# Redesigning a nanobody against RuvC

The target was RuvC from Actinomycetota, a crossover junction endodeoxyribonuclease that cuts Holliday junctions during DNA recombination.

Target sequence: MFVLGVDPGLTRCGYCVLRVSRHKTEAVALGVLRTDPASAIPVRLAELWADIRQLLNEFSPQAVAIERVLFQTNVRTAMSVAQASGIVMAEAASRGIDVVEYSPNQVKDAVAGYGGADKEQVQQMVQVLLKLDEPPRPADAADAAAIALTHVAFTAGLQFASVRGTST

Starting nanobody (VHH) sequence: DVQLVESGGGLVQAGGSLRLSCAASGFILNILWIYWGRQAPGKGREWVSGIHVVFDTIAYASSVKGRFTISRDNAKNTLYLQMNNLKPEDTALYYCARLASRGDDLIDYWGQGTQVTVSS

Here is the predicted structure of the unmutated complex.
């Protein structure tokens, strides 16, 4: 099955597609979707939307994991991130794909083992968990990978619990 | 109820070795990480080494990489930390922990810890 992780942003939108099987999790696509900063916001949103449609067409993921937009000191940045996030969520939901939001602390805990981890520590752990020779680049793609890994970790734990649930 | 019991701590000379054990009893659903942390006197807690249960992947803090080795015995529900080439800076209360999810929440389960003291 496939899981798409998204680190939303209008200028730079990180993405990672994981292939999940019973024995391994591997990154099959990583990158950053970019829009032209010289273009008007509605045009940039349409560009991002087209790129998201292409990703969903290609991989048909069972879930889209996206980082929850939280309060930021820069209101303009928070608004553009929310716009990008809304496009991703709306397109996925229109296809009946499960959309799950994760907080930054959930991502840090699931990937790095504690919520106090900084960005570099999370990115290094993405390398370890995906068994890569170097951390994935660019950093936005590594962040998207962390979000996708968080979803795999939260959902796989439930499967292990049901296997251990037999008693009598 | 969940219990985590550490053992194997003690006093050791710099350059020496110790092996810590953590026996777990009770039932925890949806475990993400099983790990060792430590707390030196007057300092905050430091994550040392862990096993990501979902990805079956081992990780180490940079301060211990190459000197410490984490392992587990699933049949005995026991986590181990082999500590080699110990330094005075490694002096701390060492505890084992389980990080688990329950719905949208993350819950840490902690042991009481075992003291490791490294003399120079």
């Amino acid at each position: 099955m496939f899981v798409l992780g998204v680190d939303p942003g209008l200028t730079r939108c990180g993405y990672c597609v994981l292939r999940v099987s019973r024995h391994k999790t591997e990154a099959v696509a990583l990158g950053v979707l970019r829009t032209d900063p010289a273009s008007a916001i509605p045009v940039r949103l349409a560009e991002l939307w087209a790129d998201i449609r292409q990703l969903l067409n290609e991989f048909s993921p069972q879930a889209v994991a996206i980082e929850r937009v939280l309060f930021q000191t820069n209101v303009r940045t928070a608004m553009s991130v929310a716009q990008a996030s809304g496009i991703v969520m709306a397109e996925a939901a229109s296809r009946g794909i499960d959309v799950v939001e994760y907080s930054p602390n959930q991502v840090k805990d699931a990937v790095a083992g504690y919520g106090g981890a900084d960005k570099e520590q999370v990115q290094q752990m993405v390398q370890v968990l995906l068994k890569l020779d170097e951390p994935p680049r660019p950093a936005d793609a590594a962040d998207a990978a962390a979000i996708a890994l968080t979803h795999v970790a939260f959902t796989a734990g439930l499967q292990f619990a049901s296997v251990r649930g037999t008693s009598t | 109820d969940v219990q985590l019991v550490e053992s194997g701590g003690g006093l050791v000379q710099a350059g020496g070795s110790l092996r810590l054990s953590c026996a777990a009893s009770g039932f925890i659903l949806n475990i993400l990480w099983i790990y060792w942390g430590r707390q030196a006197p007057g300092k905050g807690r430091e994550w040392v080494s862990g096993i990501h249960v979902v990805f079956d992947t081992i990780a180490y803090a940079s301060s211990v990489k190459g000197r410490f080795t984490i392992s587990r015995d699933n049949a005995k529900n026991t986590l181990y930390l082999q500590m080699n080439n110990l330094k005075p800076e490694d002096t701390a209360l060492y505890y084992c922990a389980r990080l688990a999810s329950r719905g949208d929440d993350l819950i840490d389960y902690w042991g009481q810890g075992t003291q490791v003291t490294v003399s120079s």

The site was mostly helical. It combined a stretch from target Q106 through acidic D109 to a loop at G113 and Y114 with hydrophobic surfaces around M125 to L129 and L149 to F154. Residues are numbered sequentially along each chain, not by an antibody scheme. Every structure and binding outcome here was computed, not measured.

## Variant 1: W33K and L99Y

In the starting design, binder W33 in CDR1 hydrogen-bonded to the backbone of target A110 and lay against V111, A112, G113 and M125. Binder L99 in CDR3 touched target D109. Introducing W33K and L99Y gave a large decline in predicted binding.

No reliable pose emerged. Lysine probably could not replace the broad indole ring, although the tyrosine may also have contributed. The starting design remained the running best.

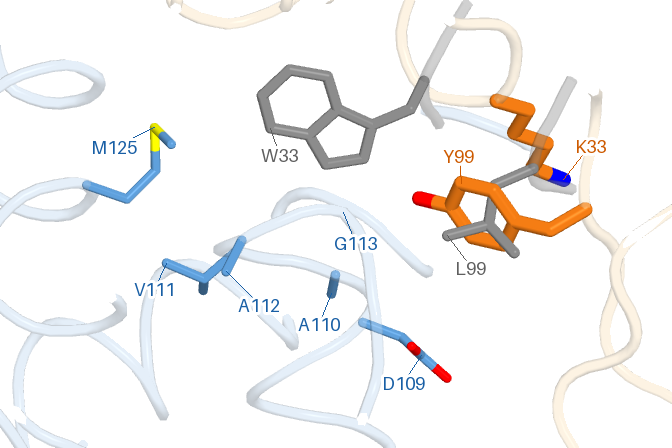
W33K and L99Y laid onto the earlier pose, with old side chains gray, new ones orange, and target D109 to G113 and M125 blue. Dashes in these pictures mark polar contacts in a single prediction; some don't hold up in repeat predictions, and the text doesn't count them.

## Variant 2: L32I and S101V

Binder L32 in CDR1 rested on target A110 and A153, and binder S101 in CDR3 met target F154. When it came to L32I and S101V, modelled binding got better.

Both new residues kept the same partners, while binder F55 lost contact with target A153. Valine may have suited the phenyl ring better than polar serine, but neither change was tested alone. Both were carried forward.

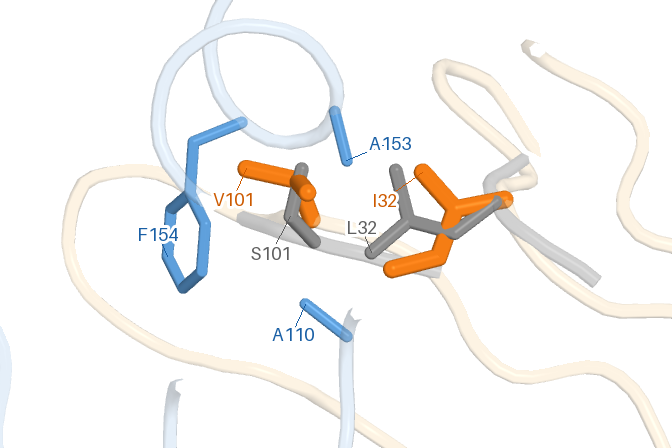
L32I and S101V with target A110, A153 and F154.

## Variant 3: W33V and V101F

In the running best, binder W33 hydrogen-bonded to the backbone of target D109 and A110 and covered V111 to G113 and M125. Binder V101 touched target F154. Introduced together, W33V and V101F gave a predicted affinity that was severely compromised.

The binder could not be placed with confidence, and the pair was dropped. Valine lacks both the reach and the ring NH of tryptophan, a plausible cause, though added bulk at 101 could also have hurt.

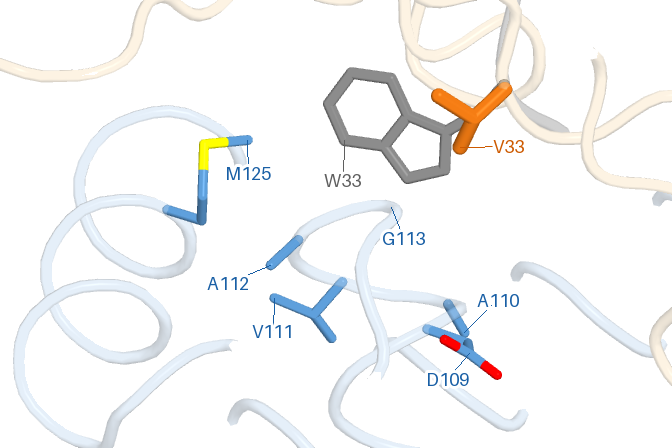
W33V with target D109 to G113 and M125.

## Variant 4: D104N and D108R

In CDR3, binder D104 hydrogen-bonded through its backbone to target Q106, while binder D108 had no stable partner. Making D104N and D108R brought an improvement in computed binding.

Binder R108 formed a salt bridge with target D109 and a hydrogen bond to the backbone of G113. Binder N104 only grazed target Q106 and F154. Placing a positive charge opposite the target's acid seemed the likely benefit, though it was not isolated. This variant became the running best.

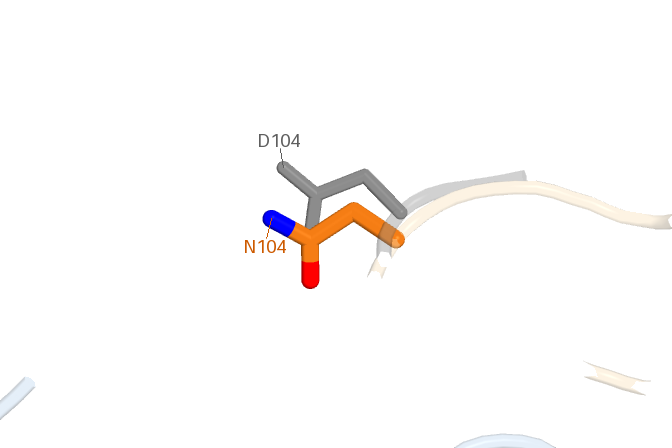
D104N, with no target residue close enough to draw.

## Variant 5: I34T and R102D

Neither binder I34 in CDR1 nor R102 in CDR3 made a lasting contact with the target. With I34T and R102D, predicted binding stayed about where it was.

The new residues also stayed off the target, which may explain why even a charge reversal was tolerated. The running best was unchanged.

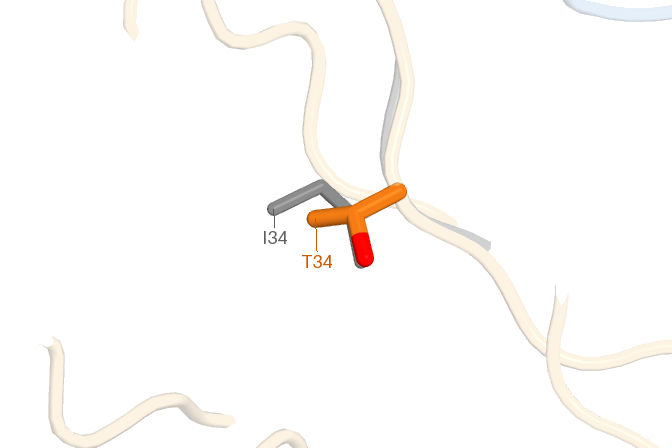
I34T, with no target residue near enough to show.

## Variant 6: I32W and D105Q

Binder I32 sat against target A110 and A153, and binder D105 in CDR3 brushed target F154. Once in the binder, I32W and D105Q gave a lower expected affinity.

Binder W32 kept both alanine contacts, reached target D109 and F154, and hydrogen-bonded to the backbone of A153. However, binder Q105 had no regular partner and binder L106 lost target F154. The large ring may have competed with CDR3 for the same surface. Neither change was kept.

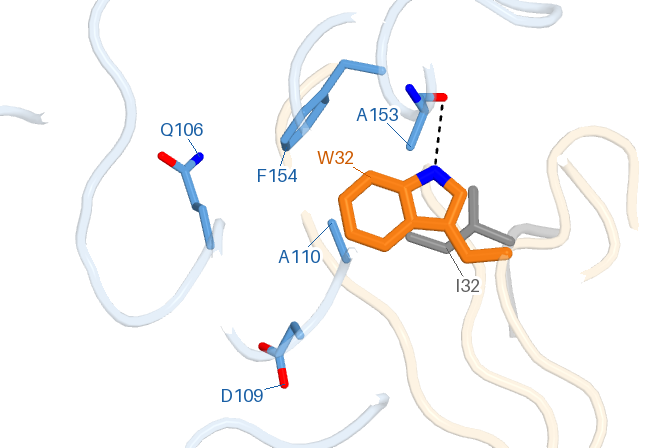
I32W with target Q106, D109, A110, A153 and F154.

## Variant 7: I32N, F55W and L106D

Binder I32 touched target A110 and A153, and binder F55 in CDR2 nestled among target T25, L129, L149 and V152. Binder L106 in CDR3 lay across target Q106, D109 and F154. Introducing I32N, F55W and L106D produced a steep decline in modelled binding.

With no trustworthy pose, the cause remained open. Asparagine may have been too polar, tryptophan too large, or aspartate repelled by target D109. All three were discarded.

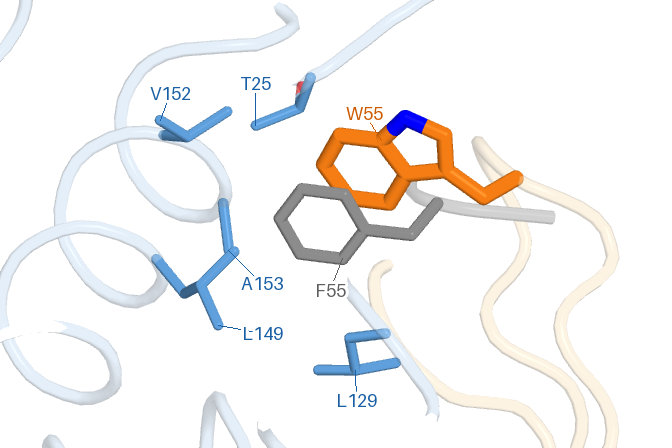
F55W laid onto the earlier pose, with target T25, L129, L149, V152 and A153.

## Variant 8: F55N and V101P

Binder F55 covered target T25, L129, L149 and V152, while binder V101 met target F154. As for F55N and V101P, predicted binding got far worse.

Binder N55 touched target T25 and hydrogen-bonded to the backbone of T25 and L129, but the hydrophobic packing was gone. Binder P101 still reached target F154. The polar bonds probably did not repay the loss of the ring, and proline may also have strained CDR3. The running best stood.

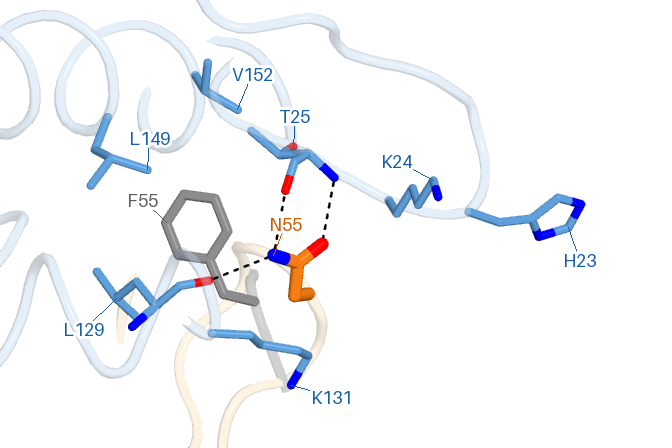
F55N with target residues including T25, L129, L149 and V152.

## Variant 9: L99F and R108E

Binder L99 touched target D109, and binder R108 paired with that acid and bonded to the backbone of target G113. Placed in the binder, L99F and R108E gave a computed affinity that was compromised.

Binder F99 spread over target D109, G113 and Y114, and binder L106 gained target A110, but binder E108 made no stable contact. Losing the salt bridge and restoring a negative charge likely outweighed the extra packing. The pair was set aside.

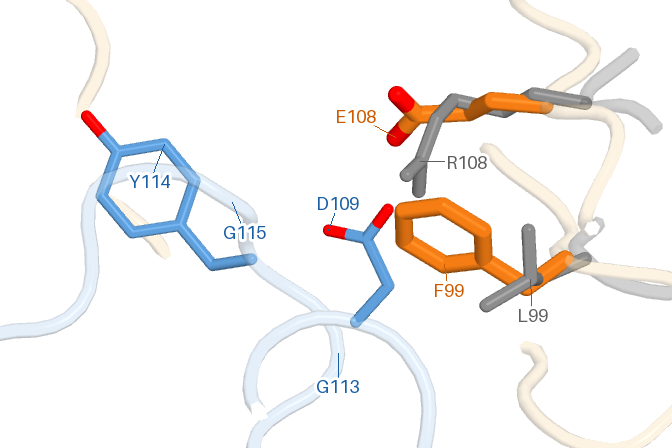
L99F and R108E with target D109, G113, Y114 and G115.

## Variant 10: N30T and L106N

Binder N30 in CDR1 skimmed target G157, and binder L106 pressed against target Q106, D109 and F154. Introducing N30T and L106N led to a large drop in predicted binding.

Binder T30 remained peripheral, and binder I32 gained target F154. Binder N106 traded the leucine's packing for a hydrogen bond to target D109. That loss of nonpolar surface was the likelier cause, and neither change was retained.

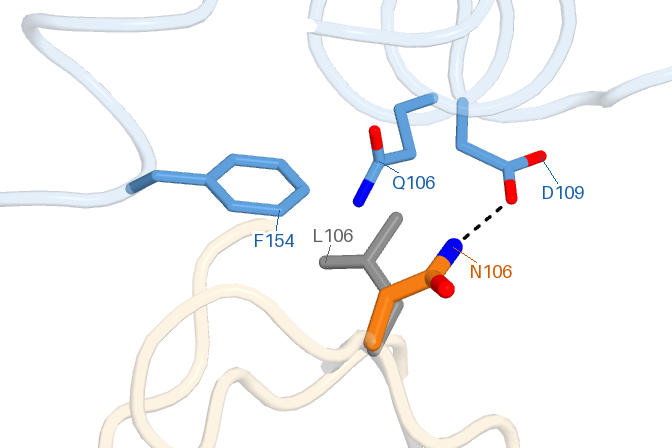
L106N with target Q106, D109 and F154.

## Variant 11: H52W, F55V and V101F

Binder H52 in CDR2 hydrogen-bonded to the backbone of target A110 and touched L129. Binder F55 occupied the patch around target L149, and binder V101 met target F154. When it came to H52W, F55V and V101F, modelled binding got much worse.

The pose shifted. Binder W52 lay on target L129, L149 and A153 without the hydrogen bond, binder V55 moved to target H23 and K24, and binder F101 kept target F154. Binder W33 exchanged target A112 for L129, and binder W47 gained target M125. Redistributing bulk within CDR2 may have unseated the loop. The variant was dropped.

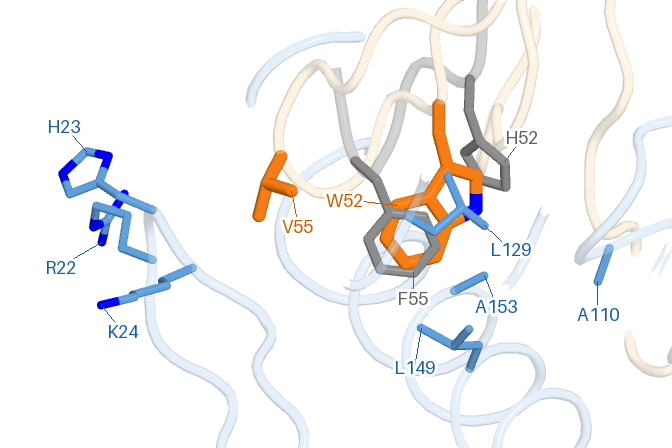
F55V and H52W with target residues including H23, K24, A110, L129, L149 and A153.

## Variant 12: I32L, V101P and N104D

Binder I32 contacted target A110 and A153, binder V101 rested on target F154, and binder N104 grazed target Q106 and F154. Together, I32L, V101P and N104D gave a sharply reduced predicted affinity.

Binder L32 and D104 resumed their starting contacts and binder N30 settled onto target G157, but binder P101 lost its hold on target F154. Proline, which restricts loop shape, was a plausible cause, although the two reversions may have undone earlier gains. None was kept.

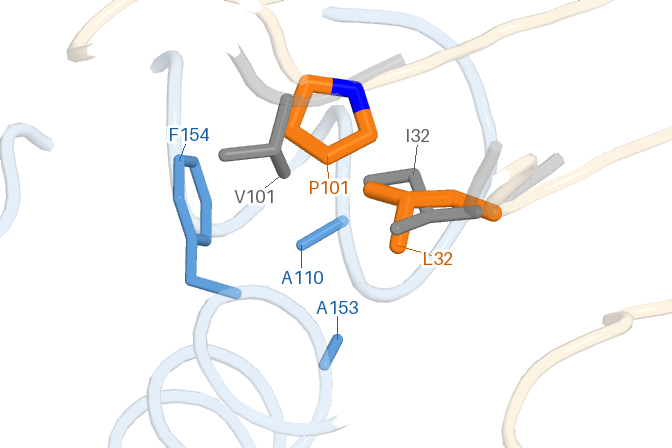
I32L and V101P with target A110, A153 and F154.

## Variant 13: A100V and N104G

Binder A100 in CDR3 had no consistent target contact, and binder N104 lightly touched target Q106 and F154. Making A100V and N104G brought no real shift in computed binding.

Binder V100 stayed off the target and G104 just brushed target F154, suggesting that neither side chain carried much of the interface. The running best was retained.

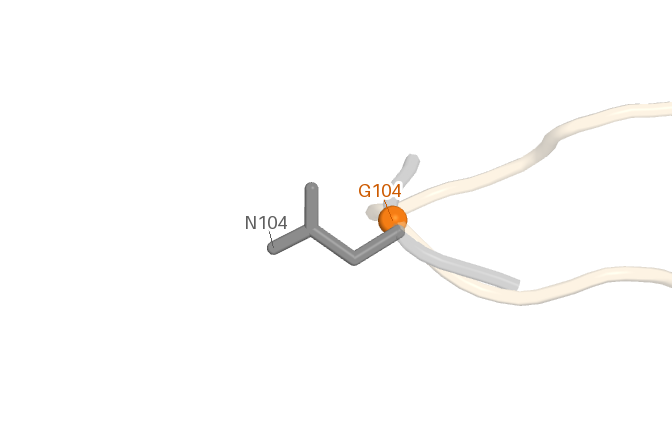
N104G, with no target residue within drawing distance.

## Variant 14: I32V and N104T

Binder I32 lay on target A110 and A153, with binder N104 at the fringe of target Q106 and F154. With I32V and N104T, expected binding remained roughly level.

The shorter binder V32 only skimmed the two alanines, while binder T104 made a backbone hydrogen bond to target Q106. The effects may have been small or may have cancelled. The changes were not carried forward.

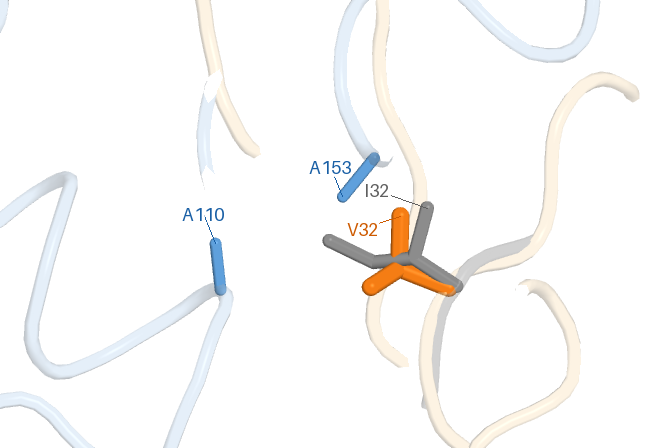
I32V with target A110 and A153.

## Variant 15: W33K and R108S

Binder W33 engaged target D109 to G113 and M125, and binder R108 bonded to target D109 and G113. Introduced into the binder, W33K and R108S gave a modelled affinity that was greatly weakened.

No dependable pose was found. Removing both the indole and the salt bridge probably left little to hold this stretch of the target. The running best stayed in place.

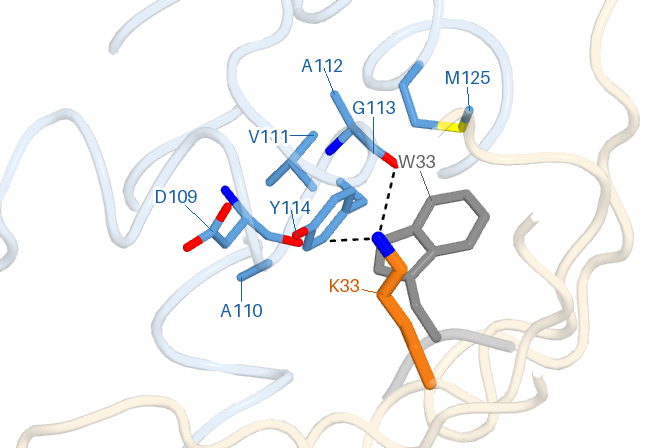
W33K with target D109 to Y114 and M125.

## Variant 16: Y35I and T57P

Binder Y35 in CDR1 made glancing contact with target G113, and binder T57 in CDR2 sat on target V128 and L129. Introducing Y35I and T57P caused a large decline in predicted binding.

The new residues kept the same partners, so the contacts did not explain the result. Proline might have strained CDR2, or the tyrosine might have supported neighbouring binder residues. Both changes were discarded.

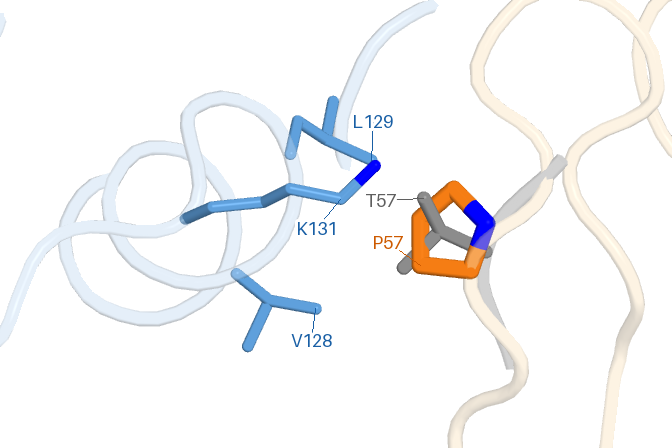
T57P with target V128, L129 and K131.

## Variant 17: I51Y, I58D and R102D

Binder I51 in CDR2 and R102 in CDR3 had no lasting target contacts, and binder I58 in CDR2 grazed target V128. When it came to I51Y, I58D and R102D, computed binding got better.

None of the three gained a contact. Elsewhere, binder framework residue W47 reached target G113 and M125, and the backbone of binder F55 hydrogen-bonded to target K131. A subtle reseating of CDR2 may have helped, but no single change could be credited. All three were kept.

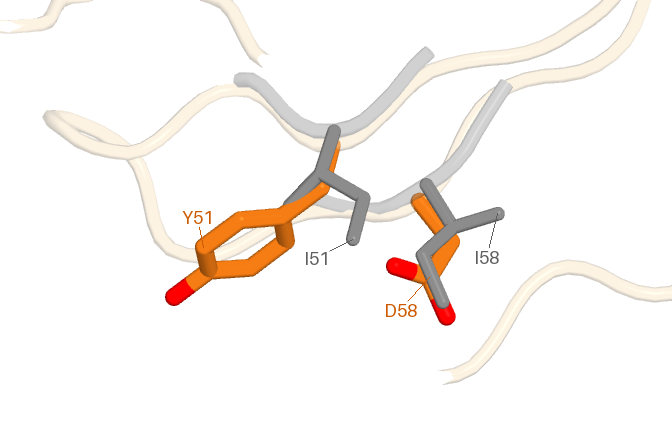
I58D and I51Y, with no target residue close enough to appear.

## The resulting design and what the target favors

Variant 17 was the overall best, with far better predicted binding than the starting design and a confidently modelled interface. It carried L32I, I51Y, I58D, S101V, R102D, D104N and D108R.

Final sequence: DVQLVESGGGLVQAGGSLRLSCAASGFILNIIWIYWGRQAPGKGREWVSGYHVVFDTDAYASSVKGRFTISRDNAKNTLYLQMNNLKPEDTALYYCARLAVDGNDLIRYWGQGTQVTVSS

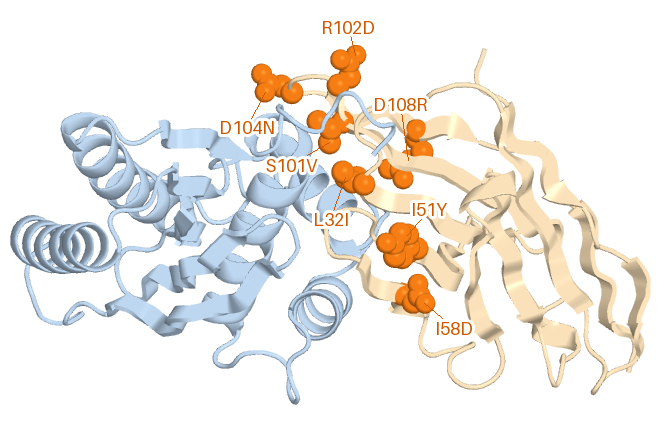
The whole final complex, with the target pale blue, the binder pale orange and side chains that differ from the start as orange spheres.

The predictions favored two aromatic anchors on the binder: tryptophan at 33, bonding to the backbone of target A110 and covering V111 to G113 and M125, and phenylalanine at 55, against target L129, L149 and V152. Binder H52 added a hydrogen bond to the target backbone, while W47, V54, T57 and A59 supplied the surrounding packing.

They also favored modest aliphatic side chains on the binder: isoleucine or valine at 32 against target A110 and A153, and valine at 101 and leucine at 106 against target F154. Arginine at binder 108 complemented target D109. Binder positions 34, 100, 102 and 104 appeared more tolerant.

Predicted binding fell in variants that replaced either anchor, put tryptophan at binder 32 or 52, made 106 polar, removed the positive charge at 108, or placed proline at 57 or 101. Because changes always came in groups, these preferences remain inferences. Overall, the models favored keeping hydrophobic fit and charge pairing over adding contacts at their expense.